Choosing Side Chains for a Nanobody Against Glutamyl-tRNA Amidotransferase

The target is glutamyl-tRNA amidotransferase from the Bacteroidota/Chlorobiota group, possibly one domain of it.

Target sequence: MLIETIRKDMQKAKMAKETVKANLLSTLYAEIFTQSKSGKEMTEDDEFKIIRKFIKNADDTIALGVSEEAVTKLNEEKKILEAYLPAQLSKEKIEEIITSLVAEGKTMKEIMPYFKENHNGLYDGRMVSEIVKAKTA

Starting nanobody, numbered sequentially along the chain: EVQLVESGGGLVQAGESLRLSCAASGSISSFFIAGWYRQPPGKQREGVAAIYFGGETYYAESVKGRFAISKANAKNTVYLQMNSLRPEDTAVYYCKVDDEDFDYWGQGTQVTVSS

In silico complex, binder last:
């Protein structure tokens, strides 16, 4: 579970006096911990969802037209958060998967659910759709 | 689900103050960003202020130093203290909060600042 990694990283950041990172991770840890008390079992995907919400909130705050100093800090926070998310599938890997599925005779209607079922949250759906169209035309 | 009720709007003269409240019904997740947005007459909605769960605040440059966002966690309420109001602050003011899944918007409260 990411919550334990986040807790350890928070403690390291506090000891290293990395104030932005320590405060961010403290807030993230508290949110994940509170969600774990909701009575619903917390999954790793639930933790990723919270992290993506923090990133969205940083973007929304930048859009307020805040100071350059605030923009710099929020962008630093986004980079810290992004490091906890799983690696996205590369275009090359996506093309490899689609090529294999097309060779099996799969169509767009079968390939799009395949990505949702097997690689959910790891790809750009628009990129997948475009590659499928190119390879099945 | 979370429902938001704004209050505290009204008609005031330039230089006066107003305090807007945004009360959330239901349980808000332990971390959320809450914010105030406004839509001036004939213009697009624009951001005003935001407060993070941990208490950190951010302001649009046009209101910095005059407006203060705050929250009372025990009351599930977000406030916007608006001081030194100007006619250009006239707008419908909207509260926005989010939890892990959704953004929630209030219905808005009218603030009118006469010269």
């Amino acid at each position: 579970m990411l919550i334990e990694t986040i807790r350890k990283d928070m403690q390291k950041a506090k000891m290293a006096k990395e104030t932005v990172k320590a405060n961010l991770l403290s807030t993230l840890y508290a949110e994940i911990f509170t969600q774990s008390k909701s009575g619903k079992e917390m999954t790793e995907d639930d933790e990723f969802k919270i992290i993506r919400k923090f990133i969205k909130n940083a973007d929304d705050t930048i859009a307020l037209g805040v100071s350059e100093e605030a923009v710099t800090k929020l962008n630093e926070e986004k980079k810290i958060l992004e490091a906890y998310l799983p690696a996205q599938l590369s275009k090359e890997k996506i093309e490899e998967i689609i090529t294999s599925l097309v060779a099996e005779g799969k169509t767009m209607k079968e390939i799009m659910p395949y990505f949702k079922e097997n690689h959910n949250g790891l790809y750009d759906g628009r990129m997948v759709s475009e590659i499928v169209k190119a390879k099945t035309a | 689900e979370v429902q938001l009720v704004e209050s505290g709007g009204g008609l005031v003269q330039a230089g006066e103050s107003l305090r807007l409240s945004c009360a959330a019904s239901g349980s808000i997740s332990s971390f959320f960003i809450a914010g105030w947005y406004r839509q001036p007459p004939g213009k697009q909605r624009e951001g005003v202020a935001a407060i993070y769960f941990g208490g950190e605040t951010y302001y649009a440059e046009s209101v910095k130093g005059r407006f203060a966002i705050s929250k009372a966690n025990a009351k599930n309420t977000v406030y916007l203290q608006m001081n030194s109001l100007r006619p250009e602050d006239t707008a419908v003011y909207y509260c926005k909060v989010d939890d892990e899944d959704f953004d929630y918007w209030g219905q808005g409260t009218q603030v009118t600042v006469s010269s």

Structures and outcomes alike are computed here, not measured, so experiments might tell a different story.

1. Round 1 places histidine in place of Tyr58, in CDR2 of the starting design. The variant is less likely to bind, by the model, and the starting design remains the best design so far. Tyr58 packs on the target's Thr61, Ala70 and Leu74 and hydrogen-bonds to its Lys73. The model cannot place His58 with confidence, so its new contacts are unknown. Histidine's smaller, more polar ring probably covers this partly greasy patch less well.

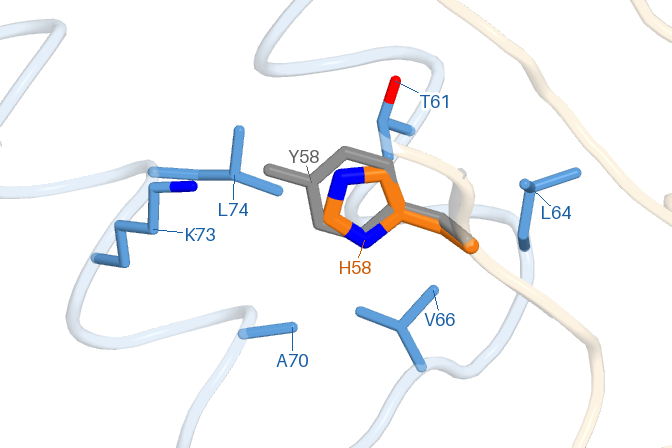
Histidine (orange) in place of Tyr58 (gray), laid onto the earlier design's pose, with target residues Thr61, Leu64, Val66, Ala70, Lys73 and Leu74 in blue. Only one of the repeated predictions is pictured each time, with dashes for its possible hydrogen bonds; the text counts only contacts that most of the models share.

2. Round 2 puts glutamate in place of Lys96, in CDR3. This change is predicted to impair binding, and the starting design is kept. Lys96 forms a salt bridge with the target's Asp60, although the target's Lys56, of like charge, is also close. No reliable position is predicted for Glu96. The likely problem is the reversed charge: a negative side chain cannot form a salt bridge with Asp60 and would tend to be repelled by it.

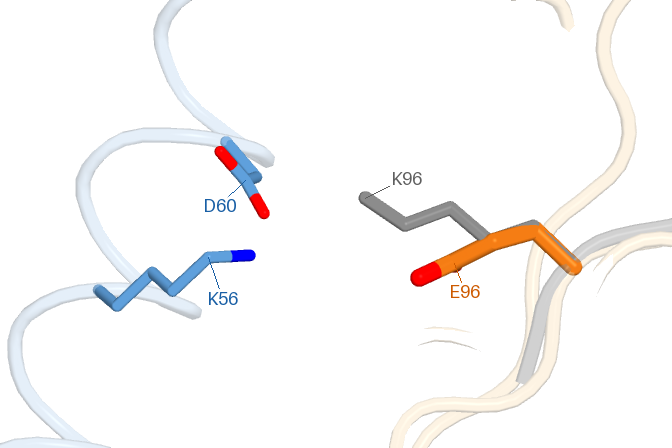
Glutamate in place of Lys96, laid onto the earlier design's pose, with target residues Lys56 and Asp60.

3. Round 3 makes three changes together: valine in place of Ile33 in CDR1, and glutamine in place of Glu100 and phenylalanine in place of Asp103, both in CDR3. The combination is computed to be unfavorable, and none of it is carried forward. In the starting design, Ile33 packs on the target's Asn57, Glu100 packs on and hydrogen-bonds to Gln35, and Asp103 forms salt bridges with Lys53 and Lys56 while sitting near the like-charged Asp60. The model is unsure where all three new side chains go. Uncharged phenylalanine cannot replace the salt bridges of Asp103, which may contribute, but the round cannot divide the blame.

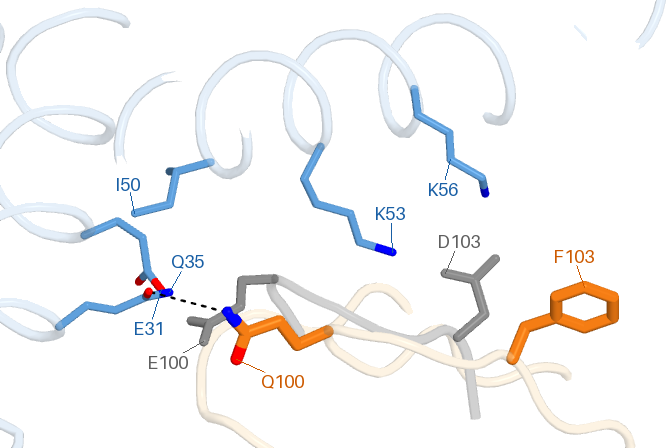
Glutamine in place of Glu100 and phenylalanine in place of Asp103, with target residues Glu31, Gln35, Ile50, Lys53 and Lys56.

4. Round 4 also makes three changes: histidine in place of Ser29 and asparagine in place of Ser30, both in CDR1, and threonine in place of Asp98 in CDR3. By the model, the modelled interaction gets weaker, so the starting design stays in front. Ser29 has no steady contact with the target, whereas Ser30 hydrogen-bonds to Glu31. Asp98 packs on Lys53 and forms a salt bridge with it, with the like-charged Asp60 nearby. None of the replacements is placed dependably. Threonine carries no charge to pair with Lys53, a plausible part of the loss, though the three effects remain tangled.

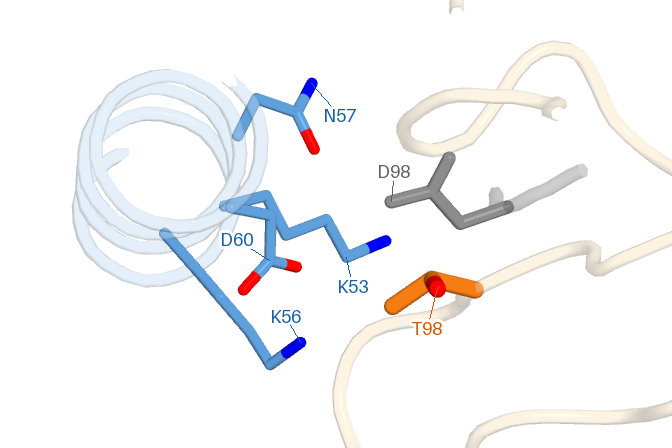
Threonine in place of Asp98, with target residues Lys53, Lys56, Asn57 and Asp60.

5. Round 5 returns to the positions of round 3 with different residues: lysine in place of Ile33, tyrosine in place of Glu100 and tyrosine in place of Asp103. The trio is predicted to impair binding, and the starting design is still the one to build on. The contacts at stake are the same: Ile33 against the target's Asn57, Glu100 against Gln35, and Asp103 with Lys53 and Lys56. Again the new side chains have no trustworthy placement. Tyrosine at 103, like phenylalanine before it, lacks the negative charge that pairs with the two lysines; that may matter, but no single change can be held responsible.

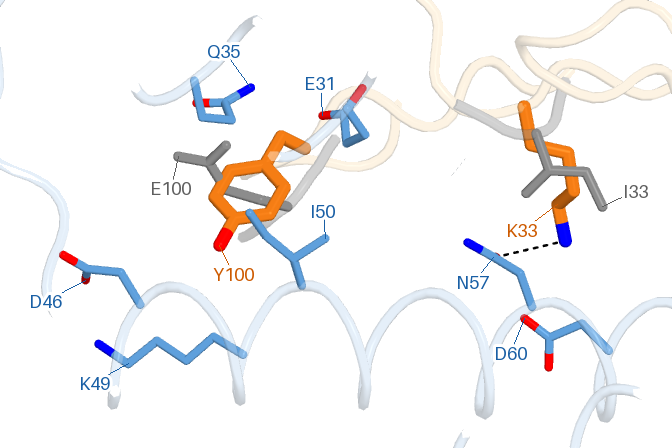
Tyrosine in place of Glu100 and lysine in place of Ile33, with target residues Glu31, Gln35, Asp46, Lys49, Ile50, Asn57 and Asp60.

6. Round 6 tries leucine in place of Tyr59, in CDR2. Predicted binding is about the same, and the starting design is retained. Tyr59 only grazes the target's Gly65 and Val66, and Leu59 does no more. With so little contact before or after, a small effect is unsurprising.

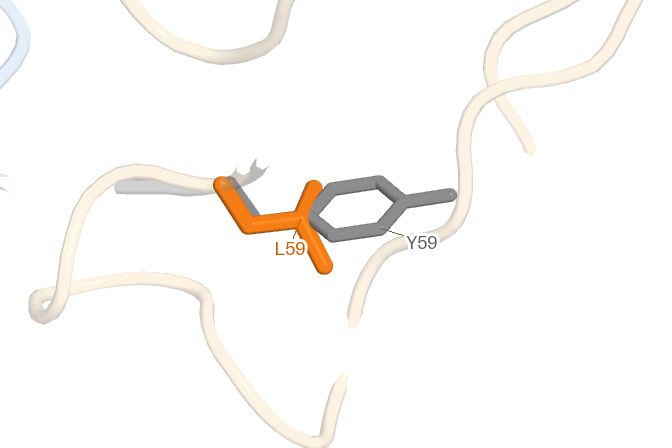
Leucine in place of Tyr59, with no target residue close enough to be drawn.

7. Round 7 puts tyrosine in place of Asp101, in CDR3. The variant is less likely to bind, by the model, and the change is dropped. Asp101 forms a salt bridge with the target's Lys49. Where Tyr101 would sit is not predicted with confidence, but a neutral side chain cannot keep that salt bridge, which probably explains at least some of the loss.

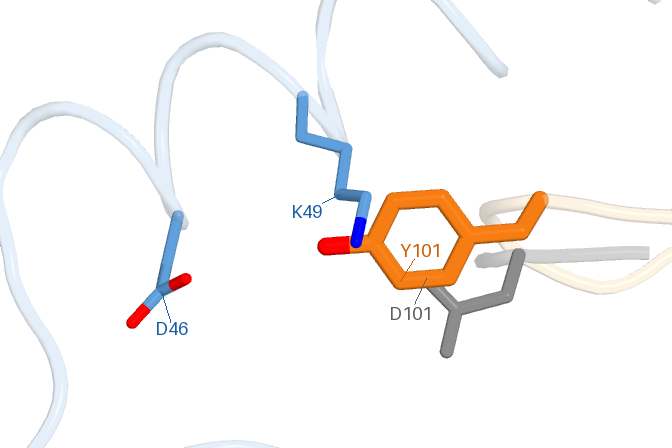
Tyrosine in place of Asp101, laid onto the earlier design's pose, with target residues Asp46 and Lys49.

8. Round 8 places tyrosine in place of Phe32, in CDR1. It is predicted to improve binding by a large margin, and it becomes the best design so far. Phe32 has no steady contact with the target. Tyr32 hydrogen-bonds to the target's Glu31 and Gln35 and packs on Glu31, Ile50, Lys53 and Phe54. Nearby, the binder's Asp98 gains a hydrogen bond to Asn57 and is no longer close to the like-charged Asp60. Tyrosine is phenylalanine plus a hydroxyl, so that polar group, which makes the new hydrogen bonds possible, is the likely source of the gain.

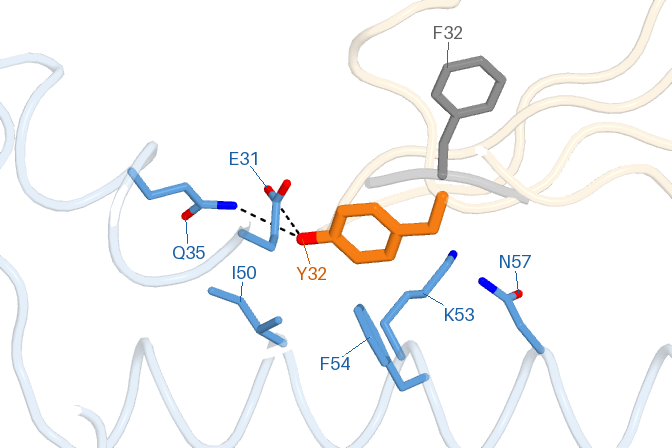
Tyrosine in place of Phe32, with target residues Glu31, Gln35, Ile50, Lys53, Phe54 and Asn57.

9. Round 9 builds on Tyr32 and puts phenylalanine in place of Tyr52, in CDR2. The modelled interaction gets much weaker, and the design with Tyr32 is kept. Tyr52 hydrogen-bonds to the target's Thr61 and to the backbone of Asn57, and packs on Thr61. Phe52 packs on both residues but loses both hydrogen bonds, and the binder's Tyr58 loses its hydrogen bond to Lys73. These losses may contribute, but the contacts alone do not show why the drop is so large.

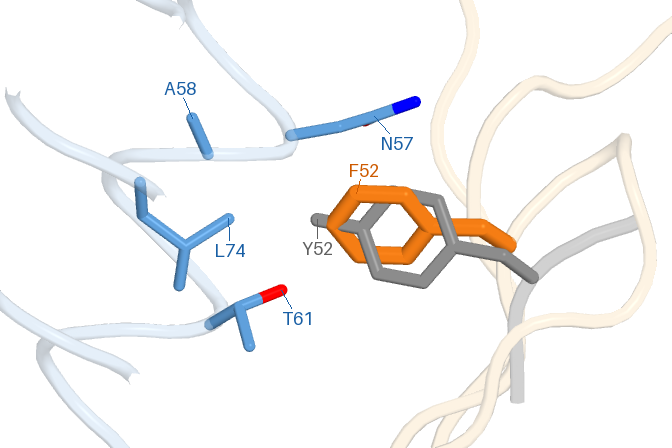
Phenylalanine in place of Tyr52, with target residues Asn57, Ala58, Thr61 and Leu74.

10. Round 10 tries tryptophan in place of Glu100, in CDR3. This is computed to be strongly unfavorable, so Glu100 stays. In the best design so far, Glu100 packs on and hydrogen-bonds to the target's Gln35, but it also lies close to Glu31, which carries the same charge. The model has no firm position for Trp100. One possible reason is that its large ring system is too bulky for this spot.

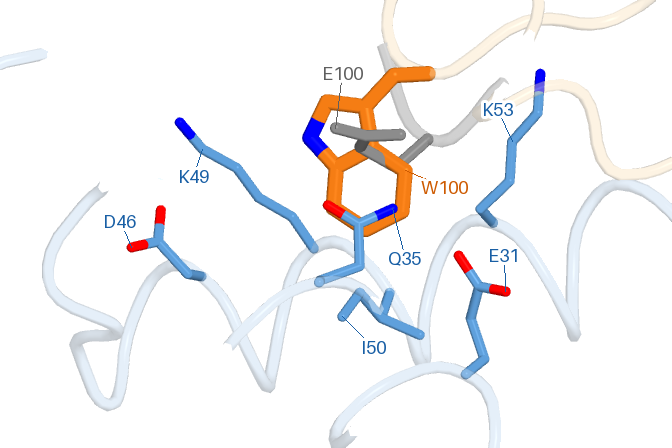
Tryptophan in place of Glu100, with target residues Glu31, Gln35, Asp46, Lys49, Ile50 and Lys53.

11. Round 11 puts tryptophan in place of Tyr32, the residue brought in by round 8. The variant is far less likely to bind, by the model, and Tyr32 is retained. Tyr32 combines hydrogen bonds to the target's Glu31 and Gln35 with packing on Glu31, Ile50, Lys53 and Phe54. Trp32 is not placed with any certainty. It is aromatic too, but it is larger and has no hydroxyl, so it probably cannot reproduce that mix of contacts.

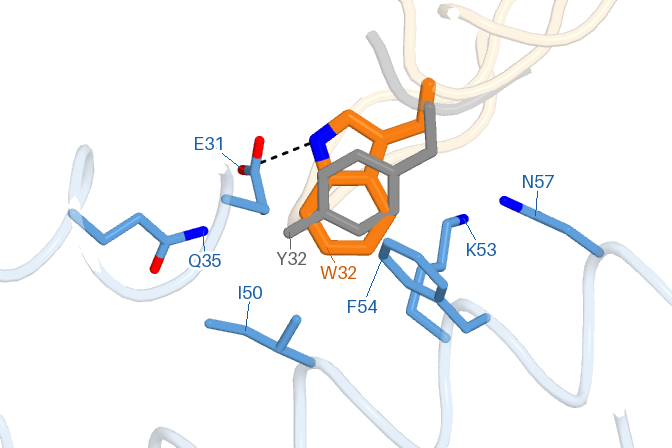
Tryptophan in place of Tyr32, with target residues Glu31, Gln35, Ile50, Lys53, Phe54 and Asn57.

12. Round 12 tests tyrosine in place of Glu100 on its own. It is predicted to impair binding severely, and Glu100 is kept once more. The contacts at risk are the packing and hydrogen bond with the target's Gln35. Tyr100 gets no dependable placement. As with tryptophan, a bulky aromatic ring may suit this position poorly.

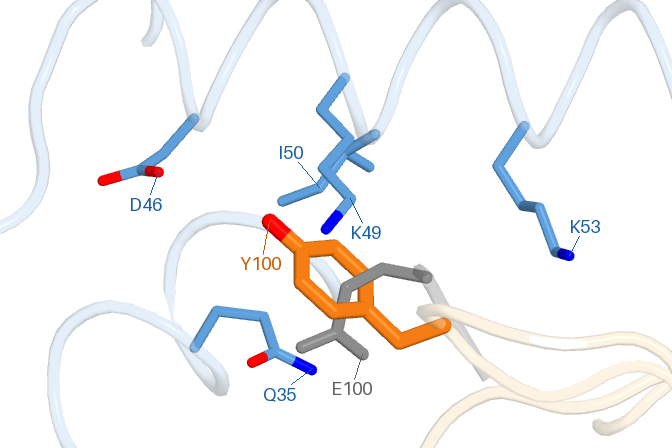
Tyrosine in place of Glu100, with target residues Gln35, Asp46, Lys49, Ile50 and Lys53.

13. Round 13 puts leucine in place of Glu100. The variant is more likely to bind, by the model, and becomes the best design so far, carrying Tyr32 and Leu100. Leu100 gives up the contacts with the target's Gln35 and the closeness to Glu31, and packs instead on Lys49, Ile50 and Lys53. There are costs elsewhere: Tyr32 loses its hydrogen bond to Gln35 and its packing on Ile50, and the backbone of the binder's Phe102 loses a hydrogen bond to Lys53. The binder's Glu61 now packs on Ser67. A plausible reason for the net gain is that compact, greasy leucine suits Ile50 and removes a negative charge from near Glu31.

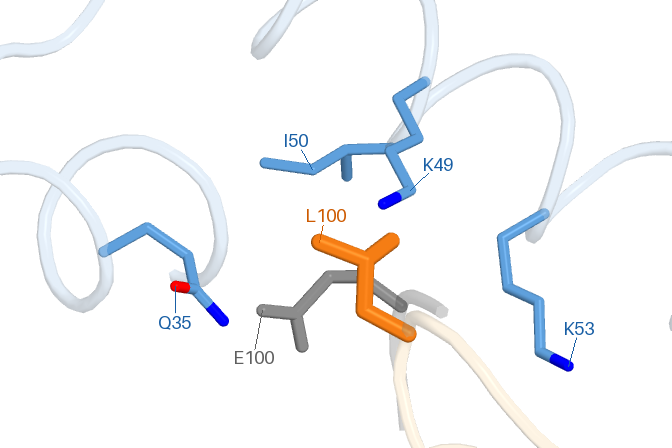
Leucine in place of Glu100, with target residues Gln35, Lys49, Ile50 and Lys53.

14. Round 14 places threonine in place of Asp98, this time alone. The change is computed to be unfavorable, and Asp98 remains. Asp98 packs on the target's Lys53, forms a salt bridge with it and hydrogen-bonds to Asn57. Thr98 keeps only the packing on Lys53. Losing the negative charge beside a lysine is the likely reason.

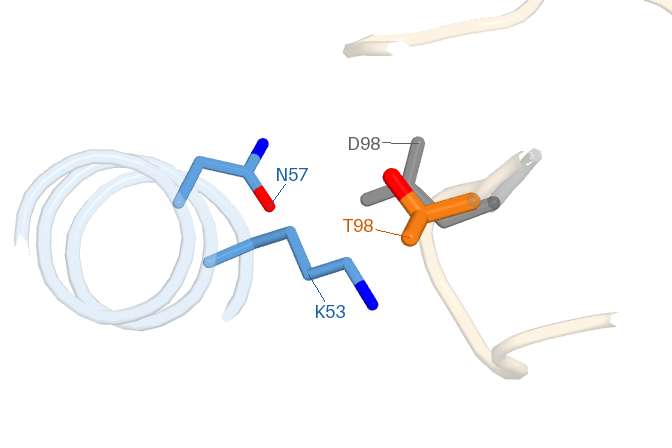
Threonine in place of Asp98, with target residues Lys53 and Asn57.

15. Round 15 puts phenylalanine in place of Tyr32, undoing the change of round 8 in a design that now has Leu100. Predicted binding falls sharply, and Tyr32 stays. Tyr32 hydrogen-bonds to the target's Glu31 and packs on Glu31, Lys53 and Phe54; Phe32 holds no steady contact. The binder's Asp98 also loses its hydrogen bond to Asn57. The missing hydroxyl is again the likely cause.

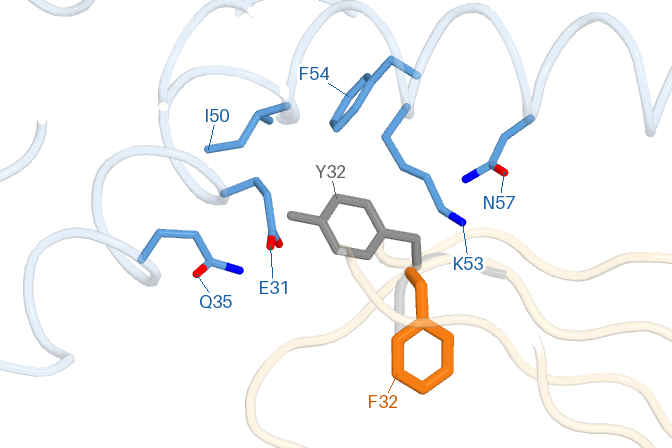
Phenylalanine in place of Tyr32, with target residues Glu31, Gln35, Ile50, Lys53, Phe54 and Asn57.

16. Round 16 combines methionine in place of Ile33, serine in place of Glu56 in CDR2, and threonine in place of Asp98. Together they are predicted to impair binding, and all three are set aside. Met33 packs on the target's Asn57 just as Ile33 does. Ser56 has no steady contact, whereas Glu56 forms a salt bridge with Lys73. Thr98 makes only slight contact with Lys53 and Asn57. Two salt bridges disappear, a reasonable explanation for the loss, but the share owed to each change is unknown.

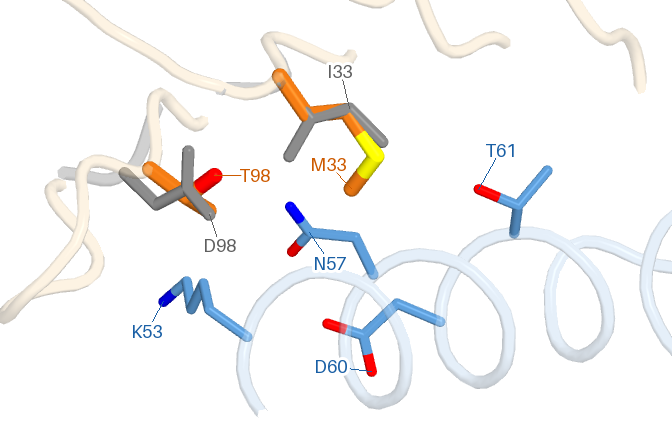
Threonine in place of Asp98 and methionine in place of Ile33, with target residues Lys53, Asn57, Asp60 and Thr61.

17. Round 17 tests methionine in place of Ile33 by itself. The model sees little difference, and Ile33 is kept. Both side chains pack on the target's Asn57. Both are also greasy, which fits the near-even result.

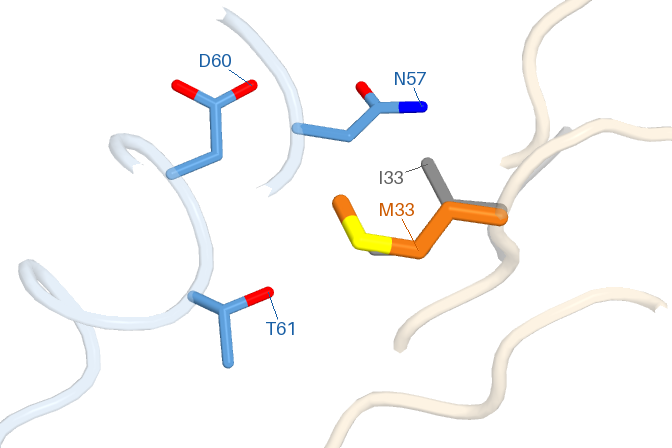
Methionine in place of Ile33, with target residues Asn57, Asp60 and Thr61.

18. Round 18 joins methionine in place of Ile33 with leucine in place of Tyr52 and leucine in place of Phe53, both in CDR2. The modelled interaction gets stronger, and the three changes are carried forward together as the best design so far. Met33 now packs on the target's Asn57, Asp60 and Thr61. Leu52 loses the hydrogen bonds of Tyr52 to Thr61 and the backbone of Asn57, and touches those residues only lightly. Leu53 packs on Thr27, Glu31 and Phe54, where Phe53 had no steady contact. These new greasy contacts may outweigh the lost hydrogen bonds. Methionine alone made little difference in round 17, but the gain cannot be assigned to either leucine or to the combination.

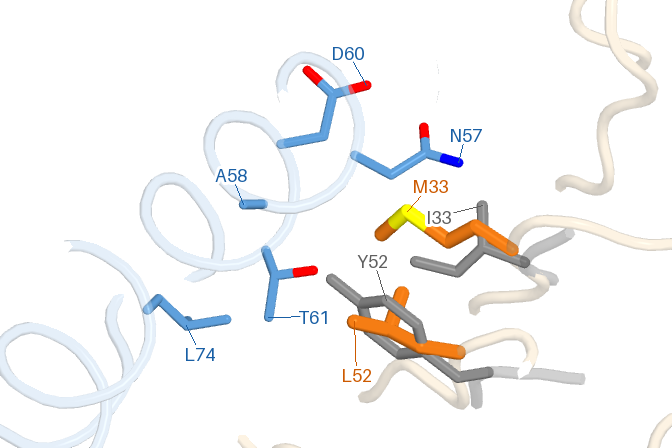
Methionine in place of Ile33 and leucine in place of Tyr52, with target residues Asn57, Ala58, Asp60, Thr61 and Leu74.

The best design overall is the one from round 18, with Tyr32, Met33, Leu52, Leu53 and Leu100; it is predicted to bind far better than the starting design.

Its sequence: EVQLVESGGGLVQAGESLRLSCAASGSISSFYMAGWYRQPPGKQREGVAAILLGGETYYAESVKGRFAISKANAKNTVYLQMNSLRPEDTAVYYCKVDDLDFDYWGQGTQVTVSS

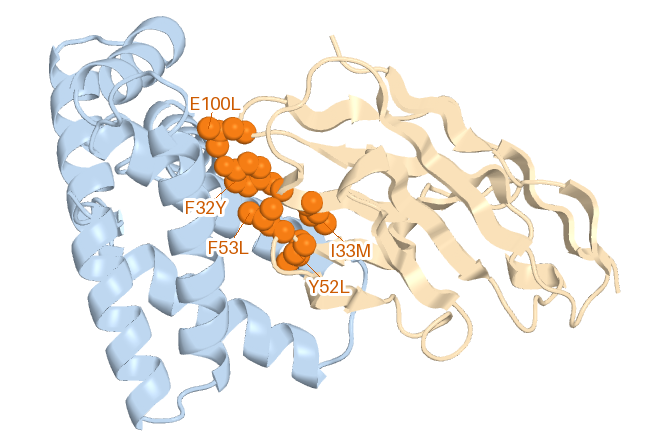
The whole final complex, with the target in pale blue, the binder in pale orange, and the side chains that differ from the start as orange spheres.

What does this target want from a binder? The predictions favor tyrosine at binder position 32, where both phenylalanine and tryptophan fare far worse. It needs a side chain that can pack and hydrogen-bond beside the target's Glu31. At position 100 they favor compact, greasy leucine against Ile50 and the neighboring lysines; tryptophan and tyrosine are best avoided there.

Charge matters around these contacts. The predictions favor aspartate at 98 and 101, facing the target's Lys53 and Lys49, and lysine at 96, facing Asp60. Neutral replacements at the two aspartates, and a reversed charge at 96, are predicted to hurt. Asp103 and Glu56 also pair with target lysines and look worth keeping, but they were changed only alongside other residues, so their own weight is uncertain.

In CDR2, Tyr58 is favored over histidine against Thr61, Ala70 and Leu74. Position 59 tolerates leucine, and position 33 accepts isoleucine or methionine about equally. Position 52 calls for caution: phenylalanine alone is predicted to be far worse, yet leucine appears in the best design alongside Met33 and Leu53. That trio is best treated as a set until its members are tested separately.